# Reworking a Nanobody Against an NlpC/P60 Domain, Swap by Swap

The most distinctive feature of this binding site is an arginine on one of the target's strands. It carries a full positive charge, and a second arginine sits in a loop of the same site. Around them lies a mostly greasy helical surface of alanine, leucine, isoleucine and methionine, with a histidine and a tyrosine to one side. A binder here must satisfy charge and cover oily ground at once.

The target is an NlpC/P60 domain-containing protein; domains of this family commonly cut peptide bonds in bacterial cell walls. The binder is a nanobody, a single antibody domain that makes contact mainly through three loops, CDR1 to CDR3. Both chains are numbered sequentially from their first residue. Structures and outcomes alike were computed, by predicting each complex and judging its interface; nothing was measured.

Target sequence: MLAAVAKTDAADAKPAAVQADDQAASPADTITDLRKALIALAMNLRDVRYVRGGHSPTTGFDCSGFVRYVFAHAIGVQLPTNSASQFLAGLKVKRADMKPGDLVFFHTSGRRQRITHVGIYISNGRFIHAPTYGKTVQISSLDEAYWAKRFVGAKRPEGMLALAGHNG

Starting nanobody: QVQLQESGGGLVQSGGSLRLSCAASRNISSFSAMGWYRQAPGNQRELVASILSTGVTDYVDSVKGRFTISRDIAENTVYLQMNSLNPEDTAVYYCKGMIEGGGDYYDYWGKGTQVTVSS

Structure prediction before any mutation:
């Protein structure tokens, strides 16, 4: 057993200097920053394993647990615990109007009215999600036949809009 | 070419501290996110801490309150201050940088640095 201590300096180089550049932002600029934060965290979580009921990067994620984690940790917004409730809680968004951070919902059980899956929209028809057991958090496409057939709709979480000063 | 180089790993007793550094060959303010990952023998690589371009930090629960991620933009370096270390923190620690371009995301990984916490 070798005890080698890399002496860490107790230097007070505070990392908070990043926040000193925070300027007063319009509501539109604020929501853009929130969307960027959501996508950056989501993309950082690629390759985390799927685990049914999972809600953390350490234990793994299921689809709604992944979405809930990203919103809570990137922007402080708490979403419902399952995909059907996440669908009901959001504001409807037309496919042509989807923006990064909007939620995309699917039926994967063959019952067209039953929400069973959710992901986070990125851009250009792509979304990131925890798809199913045996897989990891990964990017898929709404233009792929499997997902195109199962797509139910997109929703914009109300908590994100309220945080940016957009009510509705 | 983006290159990331970790340093600061080593052997430390339980309860001790280490500071990892990740030097980047390019301006780190251009990264959408940077982060630290770790891999213990027989396990998959797992996220430990991340810092977004906005300055927002995130930590996995097992390290919250003990680890702090920070960056020094002038030195193009990201740090991981690790306090109150325990044997479960033993792993190879990797730095990752992520850049957004044209709607796509590109990952760059360091080679890793070993951290061993003895009981």
């Amino acid at each position: 057993m070798l005890a080698a201590v890399a002496k860490t300096d107790a230097a007070d180089a505070k990392p908070a200097a990043v926040q000193a550049d925070d300027q007063a932002a319009s509501p539109a600029d604020t929501i853009t920053d929130l969307r960027k934060a959501l996508i950056a965290l989501a993309m950082n979580l690629r390759d985390v394993r799927y685990v049914r009921g999972g809600h953390s990067p350490t234990t793994g994620f299921d689809c709604s647990g992944f979405v809930r984690y990203v919103f809570a940790h990137a922007i402080g917004v708490q979403l419902p615990t399952n995909s059907a409730s996440q669908f009901l809680a959001g504001l409807k968004v037309k496919r042509a109007d989807m923006k990064p951070g909007d939620l995309v919902f699917f039926h994967t059980s063959g019952r067209r009215q039953r929400i069973t899956h959710v992901g986070i929209y990125i851009s250009n028809g792509r979304f990131i999600h925890a798809p199913t057991y045996g897989k990891t958090v990964q990017i898929s496409s709404l233009d792929e036949a499997y997902w195109a057939k199962r797509f139910v709709g997109a929703k914009r979480p109300e908590g994100m809009l309220a945080l940016a000063g957009h009510n509705g | 070419q983006v290159q990331l180089q970790e340093s600061g790993g080593g052997l430390v007793q339980s309860g001790g501290s280490l500071r990892l550094s990740c030097a980047a060959s390019r301006n780190i303010s251009s990264f959408s996110a940077m982060g630290w990952y770790r891999q213990a023998p027989g396990n998959q690589r797992e996220l430990v801490a991340s810092i977004l371009s906005t300055g927002v930090t995130d930590y996995v629960d097992s390290v919250k309150g003990r680890f702090t991620i920070s960056r020094d933009i002038a030195e193009n370096t990201v740090y991981l201050q690790m306090n109150s270390l325990n044997p479960e923190d033993t792993a190879v620690y990797y730095c990752k940088g992520m850049i957004e371009g044209g709607g796509d995301y590109y990952d760059y990984w360091g080679k890793g640095t070993q951290v061993t916490v003895s009981s």

The two arginines are the target's R126 and R46. In the starting model, the binder's D104 and D107, both in CDR3, formed salt bridges with R126 and R46 respectively. Y105 lay against the target's I39 and M43, and M98 against A40 and M43. From CDR2, L52 covered A37, A40 and L41, while D58 hydrogen-bonded to Y69 and H73. The framework residue Y37 reached the backbone of N44. Each round below tested one or two swaps on the current lead, the best design so far.

## K96L

K96 sits in CDR3, where its positive charge lay close to the target's R46, also positive. K96L replaced it with a neutral, oily side chain. The consequence for complex formation was predicted to be a large loss, so the starting design remained the current lead. The model no longer settled on a trustworthy arrangement. The listed contacts do not explain this, since removing a like charge might have been expected to help.

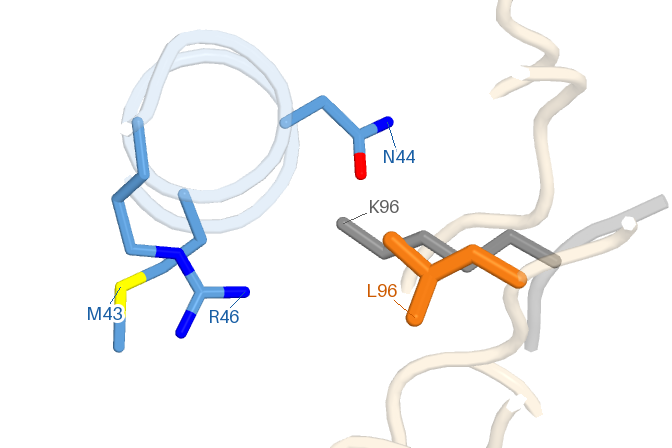
K96L in CDR3, with the old side chain in gray, the new one in orange, and the target's M43, N44 and R46 in blue. Only one of the repeated predictions is pictured each time, with dashes for its possible hydrogen bonds; the text counts only contacts that most of the models share.

## T54S/V56I

Both residues are in CDR2. T54 made slight contact with the target's D33, and V56 touched H73 and A74 lightly. Under T54S/V56I, the interface was predicted to become neither clearly stronger nor weaker, and the lead stayed as it was. S54 lost its steady contact, I56 kept the same light ones, and the pose shifted, with G103 gaining a backbone hydrogen bond to S123. Both swaps were chemically mild, which probably explains the small effect.

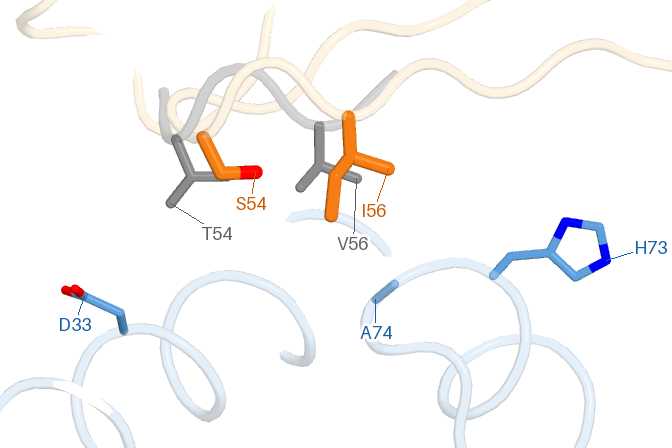
T54S and V56I in CDR2, near the target's D33, H73 and A74.

## Y105H

In CDR3, Y105 packed its aromatic ring against the target's I39 and M43. Y105H put a smaller, more polar ring there. Modelled in complex with the target, the variant seemed a far weaker binder, and it was set aside. No dependable pose emerged. Histidine probably covers this oily patch less well than tyrosine.

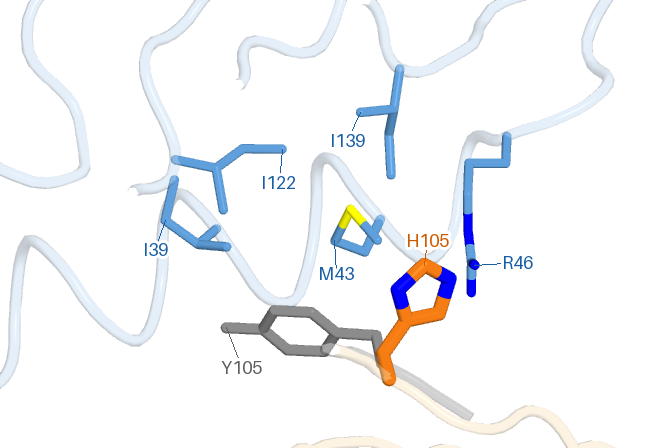
Y105H laid onto the earlier design's pose, with the target's I39, M43, R46, I122 and I139.

## D58S

D58, in CDR2, hydrogen-bonded to the target's Y69 and H73 and also packed on H73. D58S kept a polar group but removed the charge and shortened the side chain. The predicted call was reduced binding, plainly though not drastically, and the lead was retained. The prediction gave no reliable placement for S58. A likely reason is that serine offers neither the charge of aspartate nor much bulk to fill the space.

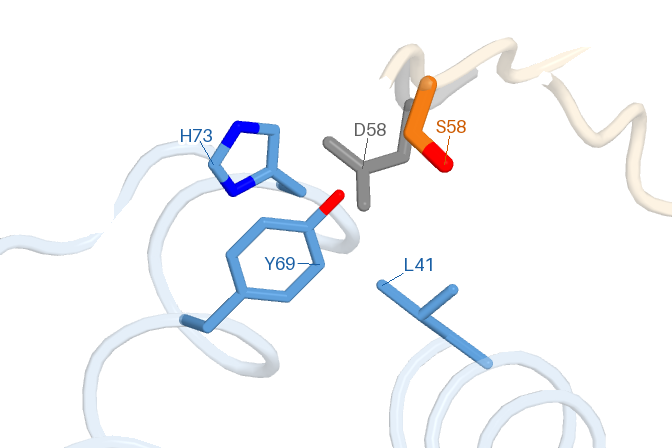
D58S in CDR2, facing the target's L41, Y69 and H73.

## S32A/D104E

S32, in CDR1, lightly touched the target's A40; D104, in CDR3, held the salt bridge with R126. This round trimmed the first to alanine and lengthened the second by one carbon while keeping its negative charge. The consequence for complex formation was predicted to be a gain, and S32A/D104E became the current lead. A32 still grazed A40, E104 still paired with R126, and the pose shifted. The contacts do not show which swap helped, so the pair shares the credit.

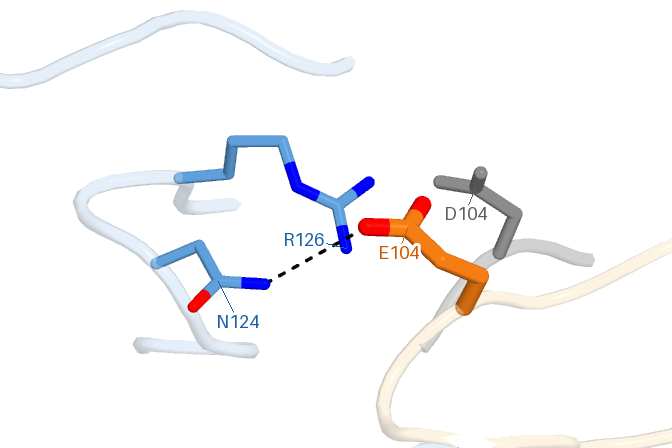
D104E in CDR3, beside the target's N124 and R126.

## T54N

In the new lead, T54 lightly touched the target's D33 and A37. T54N introduced a larger, more polar, still uncharged side chain. Under T54N, the interface was predicted to become stronger, and the swap was carried forward. N54 itself touched only A37, but the pose shifted and S50, nearby in CDR2, gained a hydrogen bond to N44. That new bond may account for part of the gain.

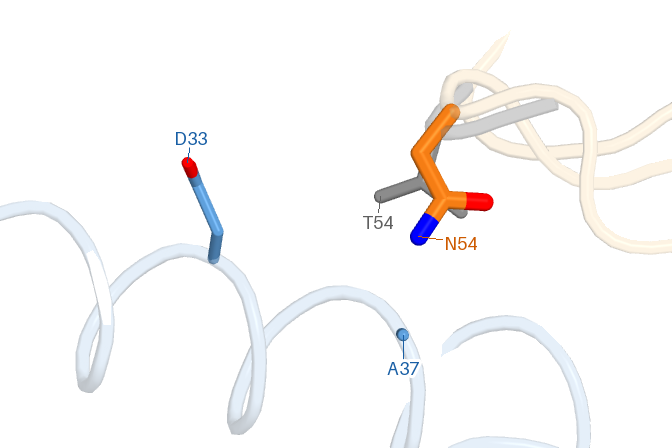
T54N in CDR2, near the target's D33 and A37.

## Y59V/D107L

Y59, at the end of CDR2, brushed the target's Y69, while D107, in CDR3, formed the salt bridge with R46. Y59V/D107L made both positions aliphatic. Modelled with the target, the variant seemed a weaker binder, and the lead held. V59 had no steady contact and L107 only skimmed R46. The shifted pose also lost the S50 bond to N44 and a backbone hydrogen bond from D61 to T58. Leucine cannot pair with an arginine's charge, a likely part of the loss, though Y59V was not tested apart.

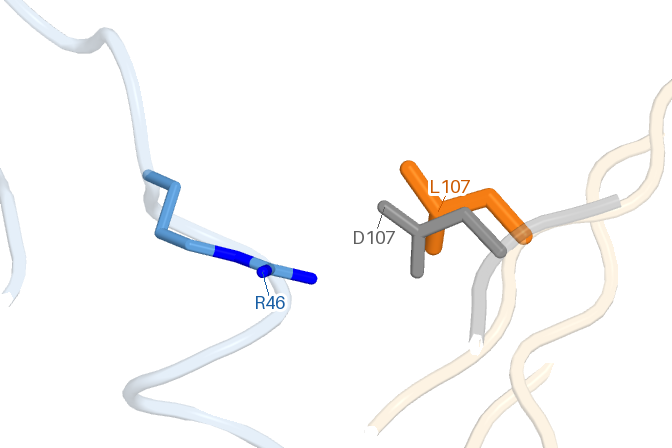
D107L in CDR3, facing the target's R46.

## L52V/Y105F

L52 covered the target's A37, A40 and L41 from CDR2; Y105 packed on I39, M43 and now I122 from CDR3. L52V removed one carbon, and Y105F removed only the ring's hydroxyl. The predicted call was a severe reduction in binding, and neither swap was kept. The model could not place the binder convincingly. Valine is smaller and phenylalanine less polar, but the round cannot say which change did the harm.

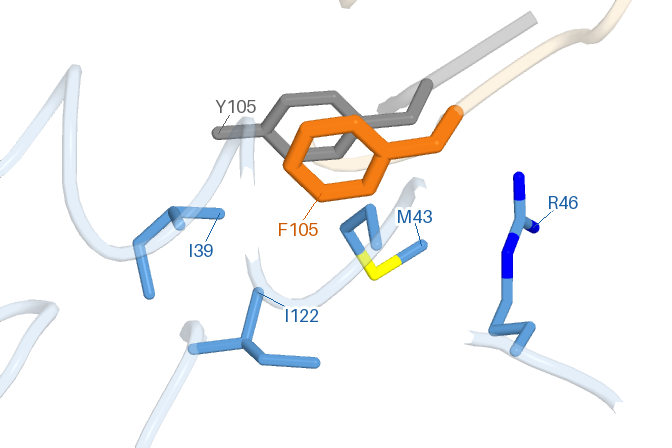
Y105F in CDR3, with the target's I39, M43, R46 and I122.

## K96T

By this point K96 hydrogen-bonded to the target's N44, while still lying near the like charge of R46. K96T kept a polar group on a much shorter, neutral side chain. The consequence for complex formation was predicted to be a large loss, and lysine stayed in the lead. Again the pose could not be trusted. Threonine is probably too short to replace lysine's reach.

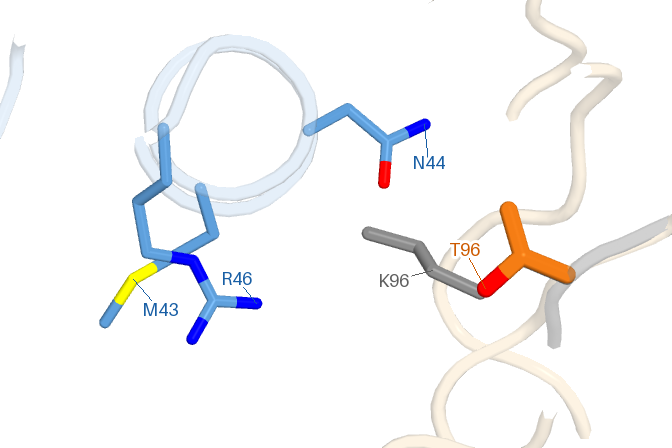
K96T laid onto the earlier design's pose, with the target's M43, N44 and R46.

## V56A

V56 made light contact with the target's H73 and A74 from CDR2. V56A cut it down to a single methyl group. Under V56A, the interface was predicted to become weaker, so valine was kept. A56 touched only A74. In the shifted pose L52 newly packed on A74, but S50 lost its hydrogen bond to N44. The smaller side chain probably left this edge less well filled.

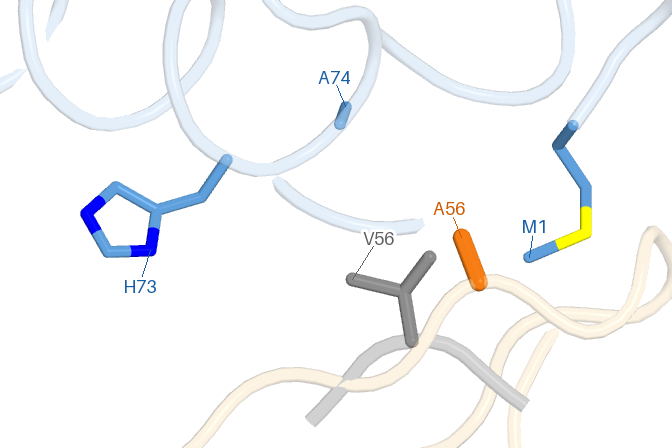
V56A in CDR2, near the target's M1, H73 and A74.

## V56T/M98L

V56 was changed again, this time to threonine, which is similar in size but more polar. With it came M98L in CDR3, where M98 had packed on the target's A40 and M43. Modelled in complex, the variant seemed a far stronger binder, and V56T/M98L joined the current lead. T56 kept the light contacts with H73 and A74; L98 still packed on M43 but no longer on A40. These contacts do not explain so large a gain, nor do they divide it between the swaps.

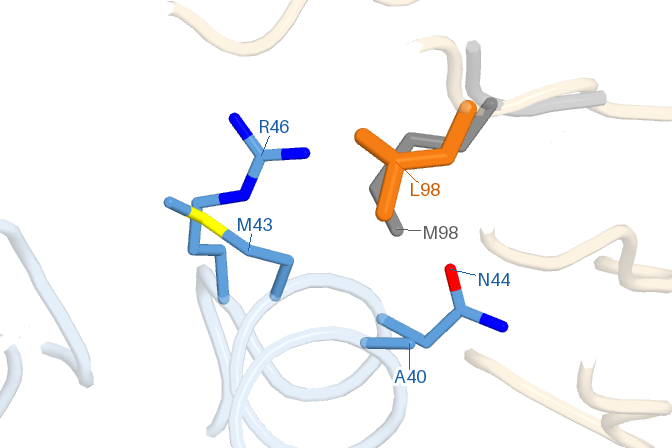
M98L in CDR3, with the target's A40, M43, N44 and R46.

## S50Y/L52M

S50 hydrogen-bonded to the target's N44, and L52 packed on A37, A40 and L41. S50Y/L52M enlarged one CDR2 side chain greatly and made the other longer and more flexible. The predicted call was much reduced binding, and the lead was unchanged. Y50 packed on L41 and bonded to Y69, and M52 kept A40 and L41. In the shifted pose, however, D58 no longer packed on Y69 or H73, and L47 left L45. The bulky tyrosine may have displaced its neighbors, though L52M shares the doubt.

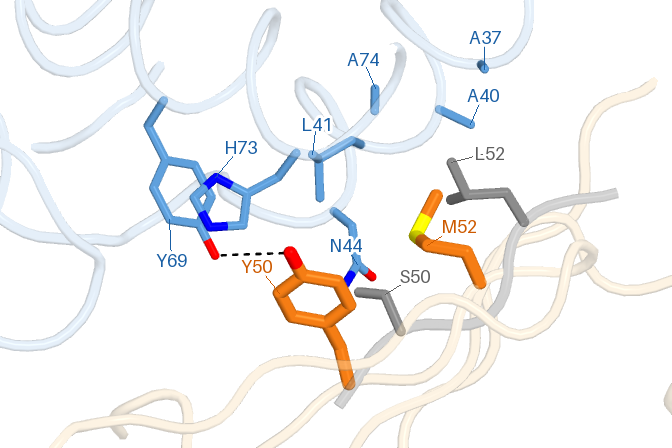
S50Y and L52M in CDR2, with the target's A37, A40, L41, N44, Y69, H73 and A74.

## S50G/K96F

Here both binder residues that hydrogen-bonded to the target's N44 changed: S50 to glycine, K96 to phenylalanine. The consequence for complex formation was predicted to be a large loss, and the lead stood. G50 and F96 merely grazed N44, with F96 also near R46. The pose shifted, D58 packed on L41, and L47 lost L45. Neither new side chain can form a hydrogen bond, which probably contributed, but the two effects cannot be separated.

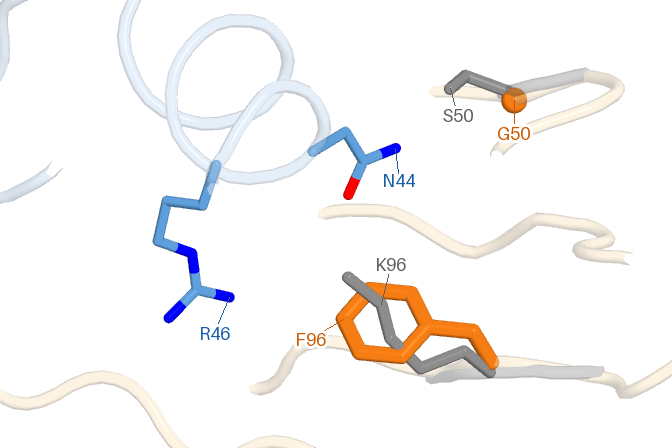
S50G and K96F, with the old binder laid onto the new pose, near the target's N44 and R46.

## S53G/D58I

S53, in CDR2, had no steady contact. D58 bonded to and packed on the target's Y69 and H73. S53G/D58I removed a small side chain and exchanged a charged one for a branched, oily one. Under these swaps, the interface was predicted to become neither clearly stronger nor weaker, and they were not carried forward. I58 packed on L41 and H73, while L47 lost L45 and K96 lost its bond to N44. The new oily contact may have offset the polar ones that disappeared.

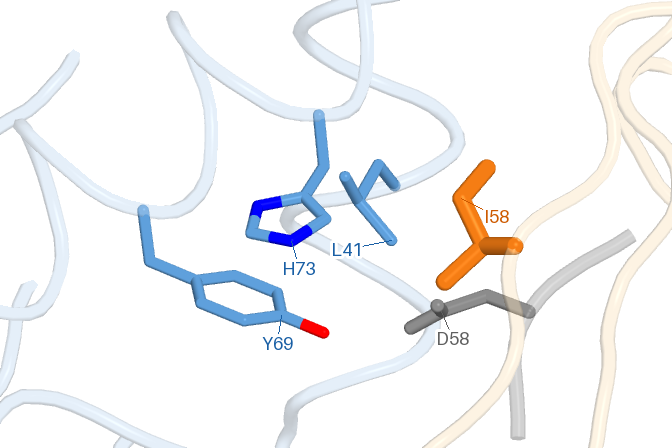
D58I in CDR2, with the target's L41, Y69 and H73.

## D58Y/E104D

D58Y placed a large aromatic residue opposite the target's Y69 and H73, while E104D restored the shorter acid facing R126. Modelled with the target, the variant seemed a far weaker binder, and the lead kept D58 and E104. Y58 packed on L41, Y69 and H73 and bonded to Y69; D104 kept its salt bridge. L47 lost L45, and V60 lost P57. Tyrosine's bulk may have disturbed those neighboring contacts, but E104D could also have contributed.

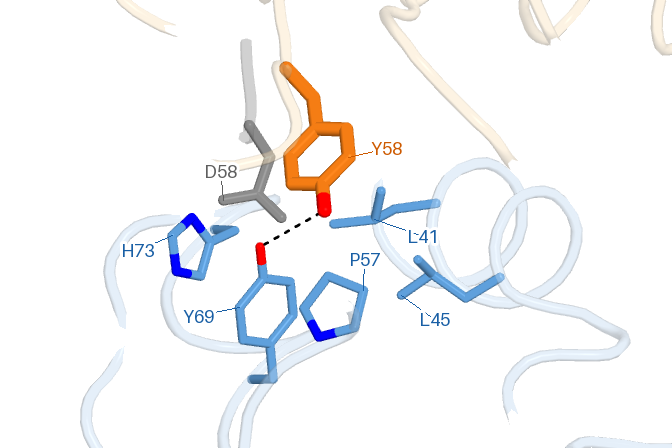
D58Y in CDR2, with the target's L41, L45, P57, Y69 and H73.

## T56E/G103R

T56 lightly touched the target's H73 and A74. G103, in CDR3, used its backbone to hydrogen-bond with S123 and R126. T56E/G103R added a negative charge at the first site and a long, positive side chain at the second. The predicted call was a severe reduction in binding, and both swaps were dropped. No credible pose resulted. A positive charge near R126 is a plausible problem, though T56E cannot be cleared.

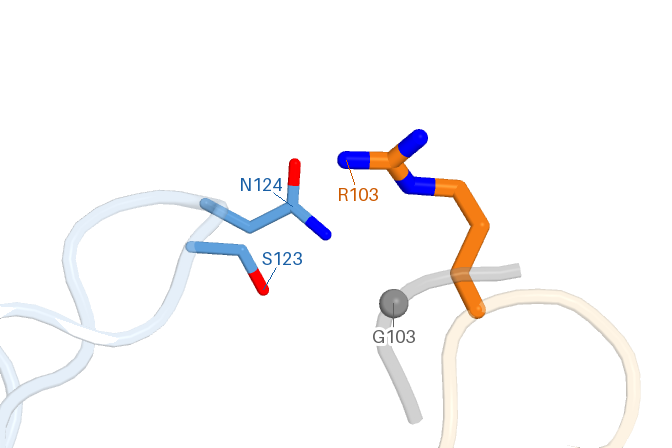
G103R laid onto the earlier design's pose, near the target's S123 and N124.

## N54D

N54 lightly touched the target's A37. N54D changed its size very little but added a negative charge. The consequence for complex formation was predicted to be a large loss, and asparagine remained. The model again failed to commit to a pose. The target's D33, which threonine had grazed from this position, is also negative, so repulsion is a likely reason.

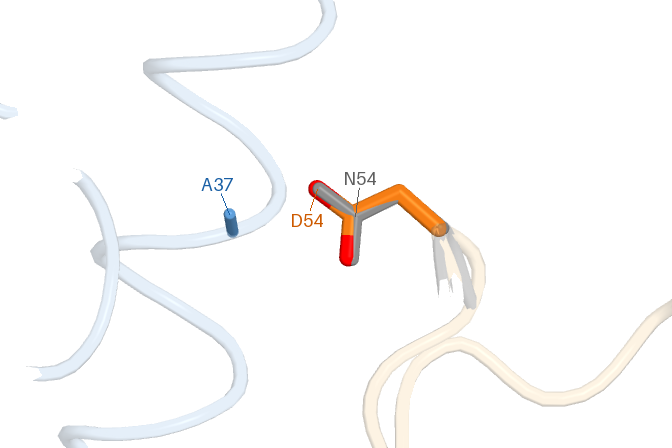
N54D laid onto the earlier design's pose, near the target's A37.

## D58L/E104D

D58 again gave up its contacts with the target's Y69 and H73, this time for leucine, together with the shorter acid at 104. Under D58L/E104D, the interface was predicted to become far weaker, and the lead was unchanged. L58 packed on L41 and H73, D104 kept its salt bridge with R126, and L47 lost L45. I58 had made the same two contacts without such a penalty, so the contacts do not explain the result.

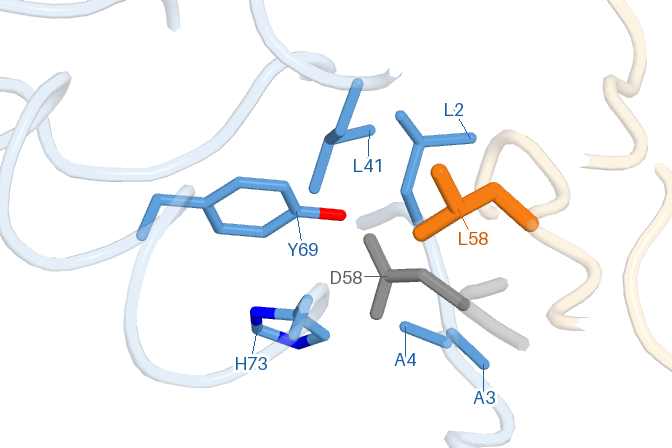
D58L in CDR2, with the target's L2, A3, A4, L41, Y69 and H73.

## The Best Design

The best design carried S32A, T54N, V56T, M98L and D104E, and was predicted to bind far better than the starting nanobody.

Final nanobody: QVQLQESGGGLVQSGGSLRLSCAASRNISSFAAMGWYRQAPGNQRELVASILSNGTTDYVDSVKGRFTISRDIAENTVYLQMNSLNPEDTAVYYCKGLIEGGGEYYDYWGKGTQVTVSS

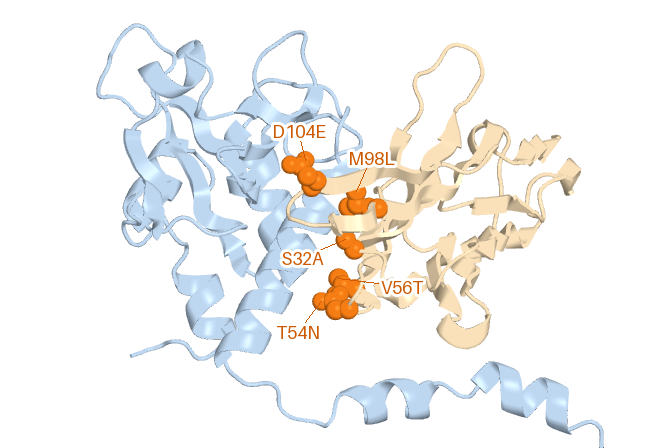
The whole final complex, with the target in pale blue, the binder in pale orange, and the side chains that differ from the start as orange spheres.

## What This Target Wants from a Binder

The predictions favor acids facing the two arginines. At binder position 104, both aspartate and glutamate paired with R126; glutamate is in the best design, but its own effect was never isolated. At 107, aspartate paired with R46, and losing it alongside Y59 was predicted to hurt.

Lysine is favored at 96 despite its closeness to R46. Leucine and threonine each failed there alone, and phenylalanine failed in a pair. Position 105 wants a large aromatic against I39, M43 and I122: histidine fell far short, while phenylalanine was tried only with L52V. Leucine at 52 and serine at 50 are the safer choices, although their replacements were tested only in pairs. At 98, an oily side chain suits M43, and leucine arrived with a large predicted gain shared with V56T.

Along the rest of CDR2, the predictions favor neutral asparagine at 54 and warn strongly against aspartate. Position 56 prefers a medium-sized side chain to alanine. At 58, aspartate is the safest choice: serine was worse, isoleucine held level alongside S53G, and leucine and tyrosine fell far behind, though always with E104D. Glycine at 103 serves through its backbone, and a large positive side chain there is best avoided, with the caution that it was tested only beside T56E.